The target is the copper chaperone CopZ from Eubacteriales.

Target sequence: MEENQMEKVELHVEGMACGECEAHVNHAVRQLPGIKKVKSSRRKKQTVVEYDPAQVTVGQIRDAVNATGYEVK

Starting nanobody, numbered sequentially along the chain: QVQLQESGGGLVQAGGSLRLSCAASGRTFSIFSMGWFRQAPGTEREFVAAINLFIDKAYYADSVKGRFTISIDKAKNTVYLQMNSLKPEDTAVYYCAAYMLDEGGTPRFYWGQGTQVTVSS

A model of the two together, with the target as the first chain:
Amino acid sequence: MEENQMEKVELHVEGMACGECEAHVNHAVRQLPGIKKVKSSRRKKQTVVEYDPAQVTVGQIRDAVNATGYEVK
Amino acid sequence: QVQLQESGGGLVQAGGSLRLSCAASGRTFSIFSMGWFRQAPGTEREFVAAINLFIDKAYYADSVKGRFTISIDKAKNTVYLQMNSLKPEDTAVYYCAAYMLDEGGTPRFYWGQGTQVTVSS
Repeated sequence: MEENQMEKVELHVEGMACGECEAHVNHAVRQLPGIKKVKSSRRKKQTVVEYDPAQVTVGQIRDAVNATGYEVK
Repeated sequence: QVQLQESGGGLVQAGGSLRLSCAASGRTFSIFSMGWFRQAPGTEREFVAAINLFIDKAYYADSVKGRFTISIDKAKNTVYLQMNSLKPEDTAVYYCAAYMLDEGGTPRFYWGQGTQVTVSS
């Protein structure tokens, strides 16, 4: 029995130079449907997202991050 | 309410150029970024270029580097995409996007309706 239908993706993200940059990415991702958790780290150049794959795709998550102006590699 | 209006699309022969414009109209607040995405039939929308106004940097998808240039006229809240050396694989609907605060101070995405770019061989 599955207790959690969420999936996790890790994106490589450039350009986050400060904590406010991390917040911009997090806020953008949270606006998508089906997002459970998002955490961005400028030191790791990484955004980790827990999401419901029935509601959102990795492509949509990547689009949202790129649309903030922080490049996803 | 903010609206994004794209213009400049059309039909062009391979090797040609087009310049897309996207104006943000209505009451705008702090704009964090503006950029361009594109989608061809049967494919996922893909990133083309963006200007991050918070860190003052522009960047591009690998497939368009050296051929496309993004720029902004901040006084007009208008972003441009100069597309040179166009190829048939650049054929798509091009969407303008902006990430900015709404009236309540919450960051939101705004998307245009899209403009068709068709590059014939």

All structures and binding outcomes described here come from computational prediction, not from measurement.

With the starting nanobody as the reference, the first replacement is N52I in CDR2. N52 hydrogen-bonds to the backbone of target G69 and rests against G69 and Y70. The variant scores far below the reference, and no reliable binding mode emerges. Isoleucine has no polar group to offer the target backbone, which probably explains the loss.

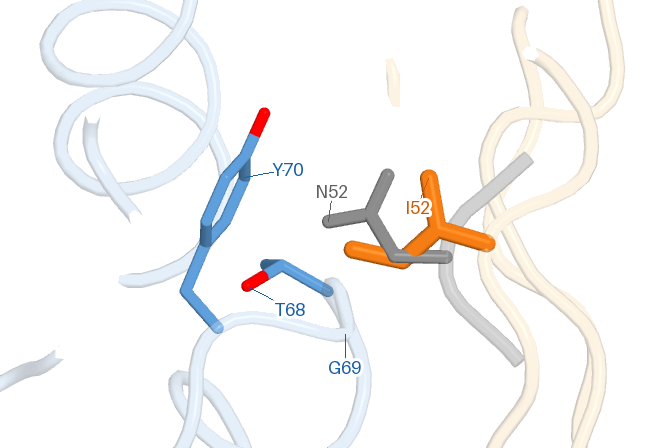
N52I laid onto the reference pose near target T68, G69 and Y70, with the old side chain gray, the new one orange and target residues blue. Each close-up shows one of several predicted models, with close polar atoms joined by dashes; the text goes by what most predictions agree on, which may be fewer bonds.

F109Y adds a hydroxyl to a CDR3 ring that lies against the target's helical residues A28, A64, A67 and T68. The result is expected to be a much weaker binder, and its placement is uncertain. This largely nonpolar patch may offer the hydroxyl neither room nor a partner.

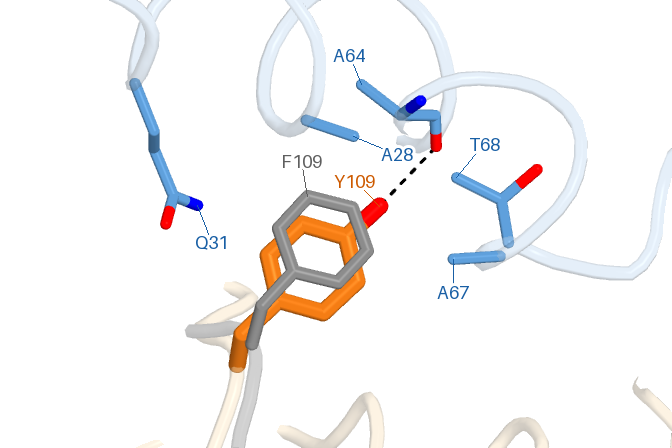
F109Y with target A28, Q31, A64, A67 and T68.

Y99N shortens another CDR3 residue. Y99 contacts target A28 and T68 and hydrogen-bonds to the backbone of H24 and A28. This variant also scores far below the reference, without a dependable pose. Asparagine can form hydrogen bonds, but it likely lacks the reach and surface to fill the tyrosine's place.

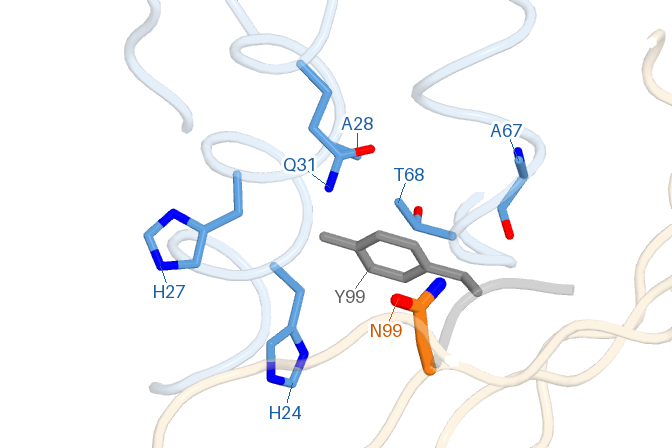
Y99N with target H24, H27, A28, Q31, A67 and T68.

The next variant combines S33T, Y59F, Y99H and P107V. Besides Y99, it alters S33 in CDR1, which bonds to the backbone of target A67 and T68; Y59 in CDR2, which lies over G69, Y70 and E71 and bonds to the backbone of N66 and Y70; and P107 in CDR3, whose backbone bonds to Q31. Predicted binding is much weaker. No trustworthy complex forms, and the loss cannot be assigned to any one replacement.

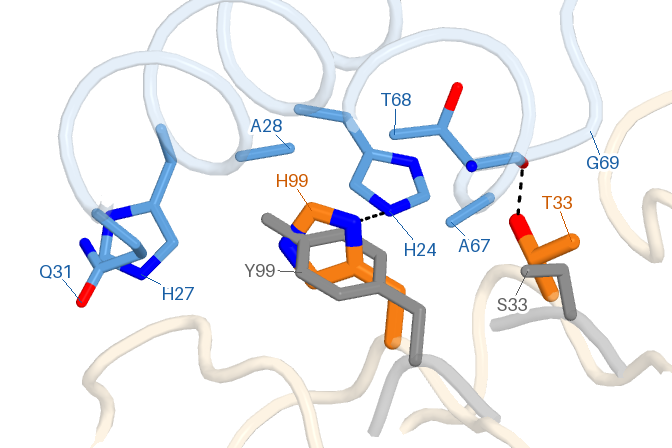
Y99H and S33T with target H24, H27, A28, Q31, A67, T68 and G69.

Y59R exchanges the ring over the target's G69–E71 loop for a long, positive side chain. The variant scores about level with the reference, which stays unchanged. R59 hydrogen-bonds to target N66 and touches E71. Binder Y99 gains contact with target H24, while binder R45 loses its salt bridge to target D63 and binder F109 leaves T68. Gains and losses appear to cancel.

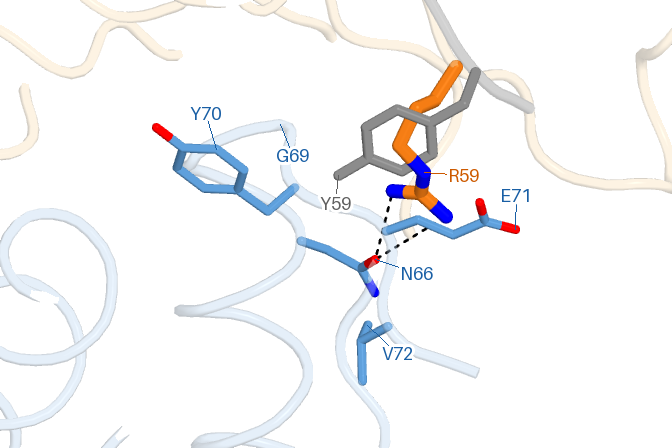
Y59R with target N66, G69, Y70, E71 and V72.

P107Y puts a large aromatic residue where proline offers only its backbone bond to target Q31. This variant scores far above the starting design and becomes the reference. Y107 leans against target H24, and its backbone bonds to both H27 and Q31. The added ring surface and a less constrained backbone plausibly help this CDR3 meet the helix. Elsewhere, binder F32 gains target Y70, while binder N52 and F54 lose contact with Y70 and H24, respectively.

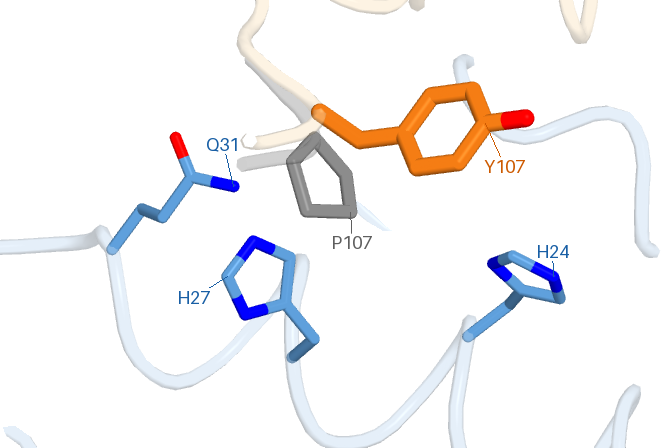
P107Y with target H24, H27 and Q31.

With Y107 in place, F32V, S33P, N52L and F109K are made together. F32 touches target H24 and Y70, S33 and N52 bond to the backbone from A67 to G69, and F109 covers the alanine-rich patch. The variant is expected to be a far weaker binder and has no settled pose. Lost hydrogen bonds and a charge on a nonpolar surface are both plausible causes, but they are not separated here.

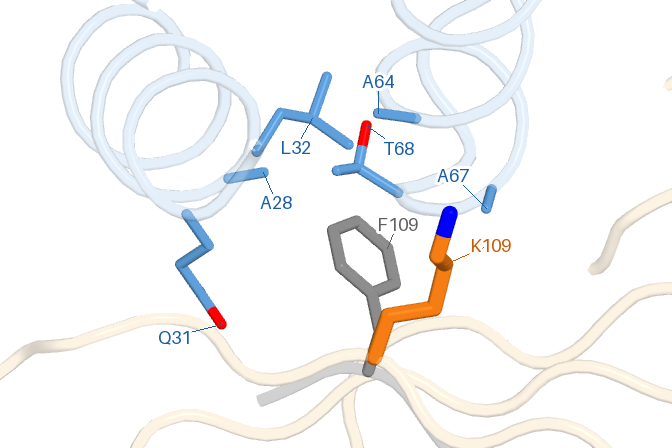
F109K laid onto the reference pose near target A28, Q31, L32, A64, A67 and T68.

Y59K replaces a tyrosine that now rests on target G69 and E71. It scores below the reference. K59 keeps only E71, and binder N52 loses its bond to the G69 backbone, although binder F54 regains target H24. A positive charge near E71 is apparently not enough: lysine neither covers G69 as the ring does nor bonds to N66 as arginine does.

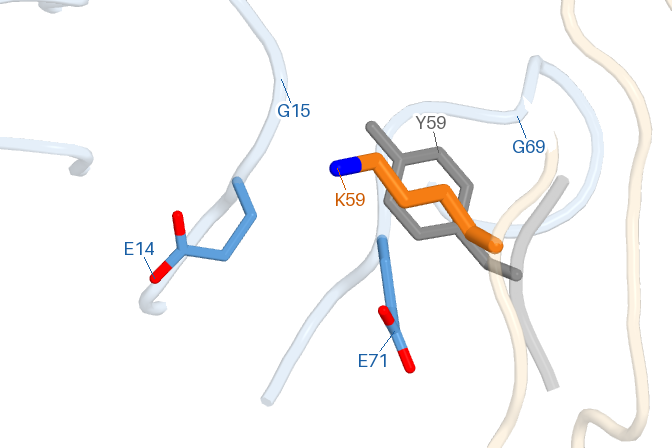
Y59K with target E14, G15, G69 and E71.

Another variant carries F32Y, S33T, F54N and I55T. Alongside the CDR1 contacts, these alter F54, which lies against target C18, E20 and C21, and I55, which meets G15 and Y70. The combination falls far below the reference, with no credible placement. Making the CDR2 tip smaller and more polar may cost useful packing, though the CDR1 replacements could also be responsible.

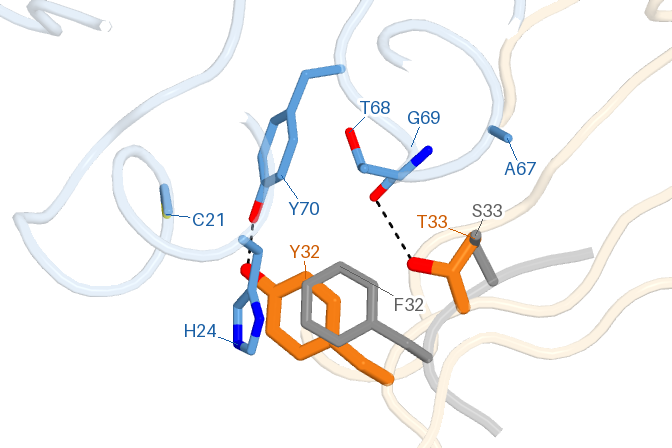
F32Y and S33T with target C21, H24, A67, T68, G69 and Y70.

F32M, N52H, Y107T and F109V change the aromatic residues facing target H24, Y70 and the alanine patch, along with the asparagine that bonds to the T68 and G69 backbone. A much weaker binder is predicted. The model cannot place it with confidence, so the individual effects remain unknown.

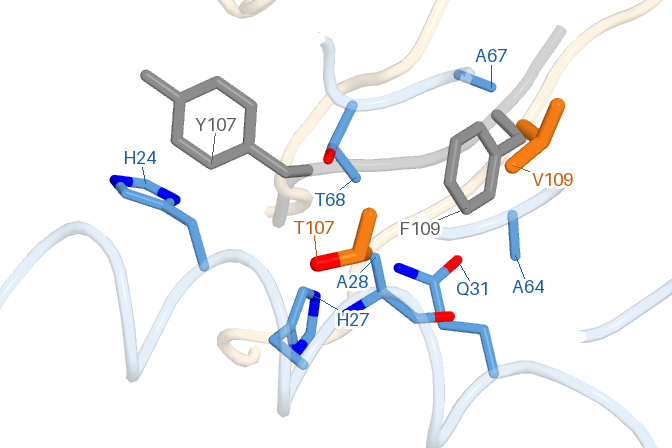
Y107T and F109V laid onto the reference pose near target H24, H27, A28, Q31, A64, A67 and T68.

A50S, F54L, Y99W and Y107L follow as a set. Binder A50 only grazes target N66 and G69, F54 sits by the cysteines, Y99 meets A28 and T68, and Y107 lies along the H24 helix. The variant scores far below the reference, and its binding mode is unresolved. Tryptophan may be too bulky at position 99, but nothing isolates that effect.

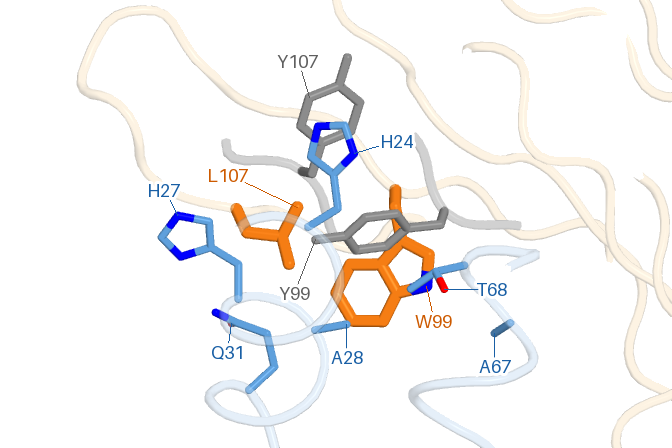
Y99W and Y107L with target H24, H27, A28, Q31, A67 and T68.

The next set is F32H, Y59H, Y107L and F109P. The outgoing rings touch target H24 and Y70, G69 and E71, the H24 helix, and the alanine patch, respectively. The variant is expected to be a stronger binder, and the whole set enters the reference. H32 keeps the earlier contacts, adds target T68 and bonds to its backbone. H59 keeps G69 and E71 while bonding to N66 and the G69 backbone. L107 retains only H24, and P109 just brushes Q31. Binder N52, F54 and Y99 gain target Y70, H24 and A67, respectively, while S33 loses its bond to T68. These gains may outweigh the reduced contact at positions 107 and 109, but no single replacement can take the credit.

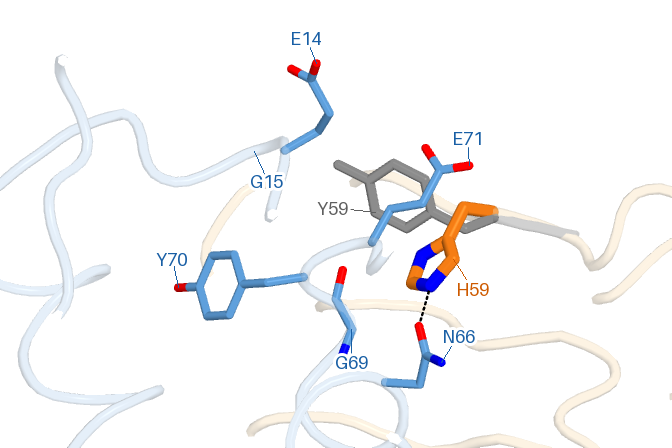
Y59H with target E14, G15, N66, G69, Y70 and E71.

S33T, now made alone, adds a methyl group to a serine that bonds to the target A67 backbone and touches T68. The variant scores far below the reference. T33 bonds to the T68 backbone instead and contacts T68 and G69. Binder H32 gains a bond to target Y70 but loses packing with T68, binder N52 leaves Y70, and the salt bridge from binder R45 to target D63 disappears. The site seems tight enough for a methyl to disturb the surrounding interface.

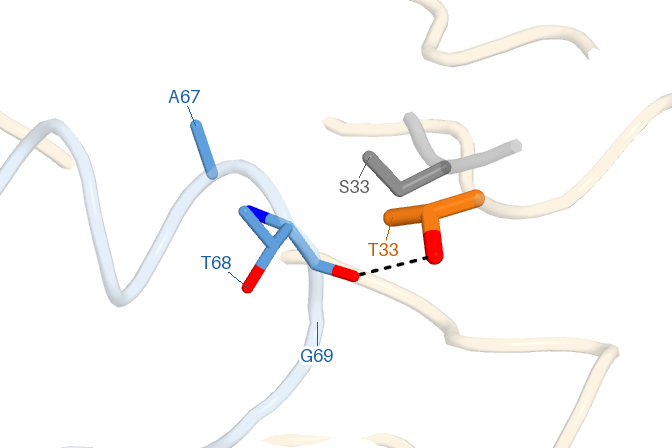
S33T with target A67, T68 and G69.

H32F restores phenylalanine where histidine touches target H24, T68 and Y70 and bonds to the T68 backbone. Predicted binding is essentially unchanged, and the reference keeps H32. F32 makes the same packing contacts without the hydrogen bond, suggesting that the ring matters more than its polarity.

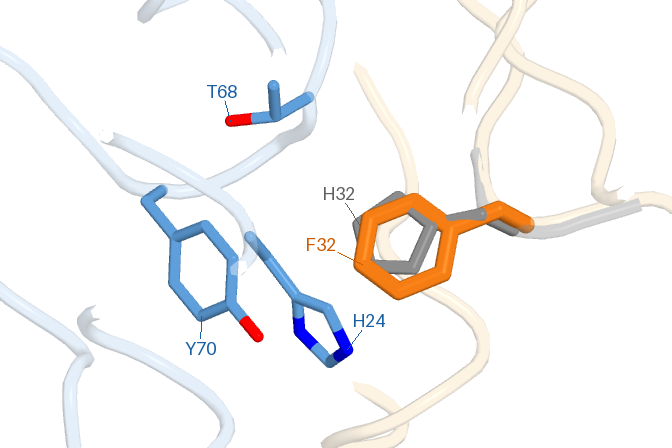
H32F with target H24, T68 and Y70.

L107Y returns tyrosine to a position where leucine contacts only target H24. This time the tyrosine variant scores far below the reference. Y107 touches H24 and its backbone bonds to H27, but not to Q31. Binder H32, S33 and Y99 gain hydrogen bonds, while S33, F54 and Y99 lose packing with target T68, H24 and A67, respectively. The contacts do not readily explain so large a drop. Tyrosine's value evidently depends on its surroundings, perhaps on the proline now at position 109.

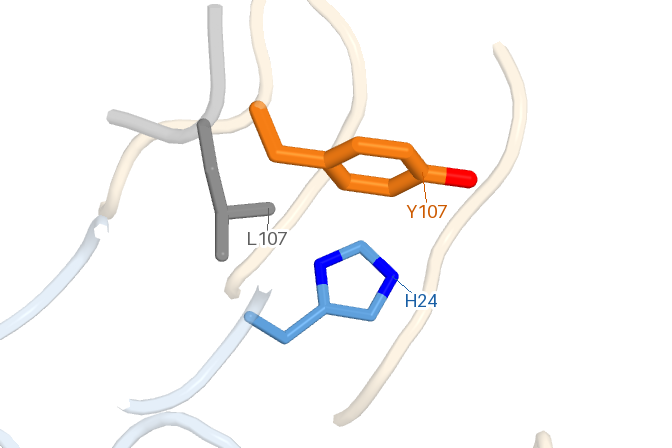
L107Y with target H24.

L107Y is then combined with K57R, H59F and P109I. In the reference, L107 touches target H24, K57 has no lasting target contact, H59 bonds to N66 and G69 while lying over G69 and E71, and P109 skims Q31. The variant scores above the reference and replaces it. R57 likewise makes no steady contact, F59 covers target G69, Y70 and E71, and I109 reaches A64 and A67. Y107 meets H24, with backbone bonds to both H27 and Q31 again. Binder H32 and S33 trade packing against target T68 for hydrogen bonds, to Y70 and to the T68 and G69 backbone respectively, while N52 loses its bond to T68. Refilling the alanine patch may let Y107 sit well, although the accompanying replacements could also account for the gain.

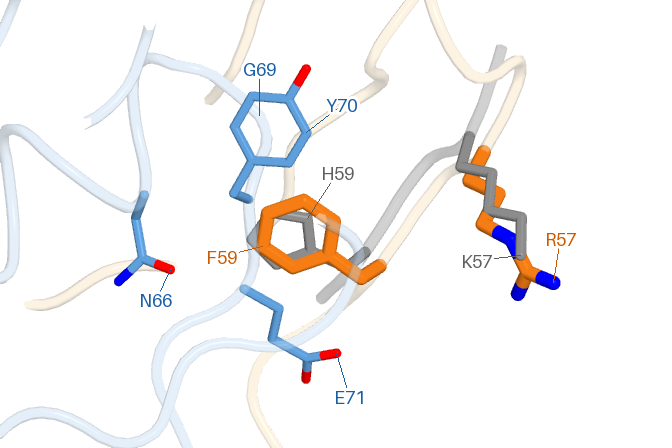
H59F and K57R with target N66, G69, Y70 and E71.

This variant is the best overall. It differs from the start by F32H, K57R, Y59F, P107Y and F109I, has a confidently modelled interface, and is expected to be a much stronger binder.

Final sequence: QVQLQESGGGLVQAGGSLRLSCAASGRTFSIHSMGWFRQAPGTEREFVAAINLFIDRAFYADSVKGRFTISIDKAKNTVYLQMNSLKPEDTAVYYCAAYMLDEGGTYRIYWGQGTQVTVSS

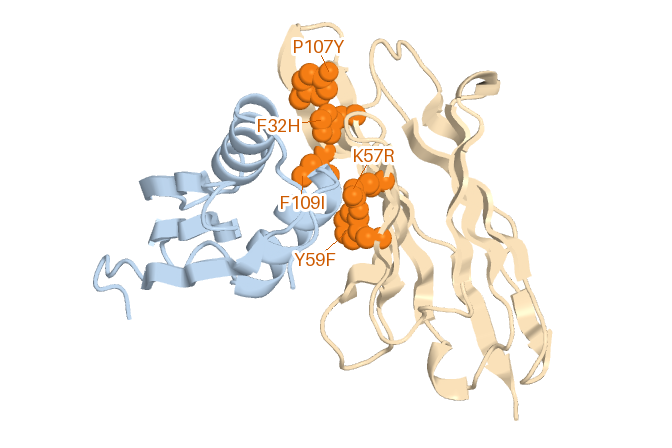
The final complex, with the target pale blue, the binder pale orange and side chains that differ from the start as orange spheres.

For this target, the predictions favor small polar side chains facing the backbone from A67 to G69, supplied by binder S33 and N52. Around them they favor rings: histidine or phenylalanine at position 32 against target H24 and Y70, tyrosine at 99 against A28 and T68, and an aromatic residue at 59 over the G69–E71 loop, where arginine is also tolerated. Tyrosine at 107 suits the H24 helix in designs where phenylalanine or isoleucine at 109 covers A64 and A67, while leucine does better in the design with P109.

Binder F54 and I55 stay by the target's cysteines and neighboring loops, and framework F37, F47 and R45 hold the D63–A67 stretch, though none is tested alone. The replacements the predictions disfavor individually are threonine at 33, isoleucine at 52, lysine at 59, asparagine at 99 and tyrosine at 109, along with Y107 in the design carrying P109.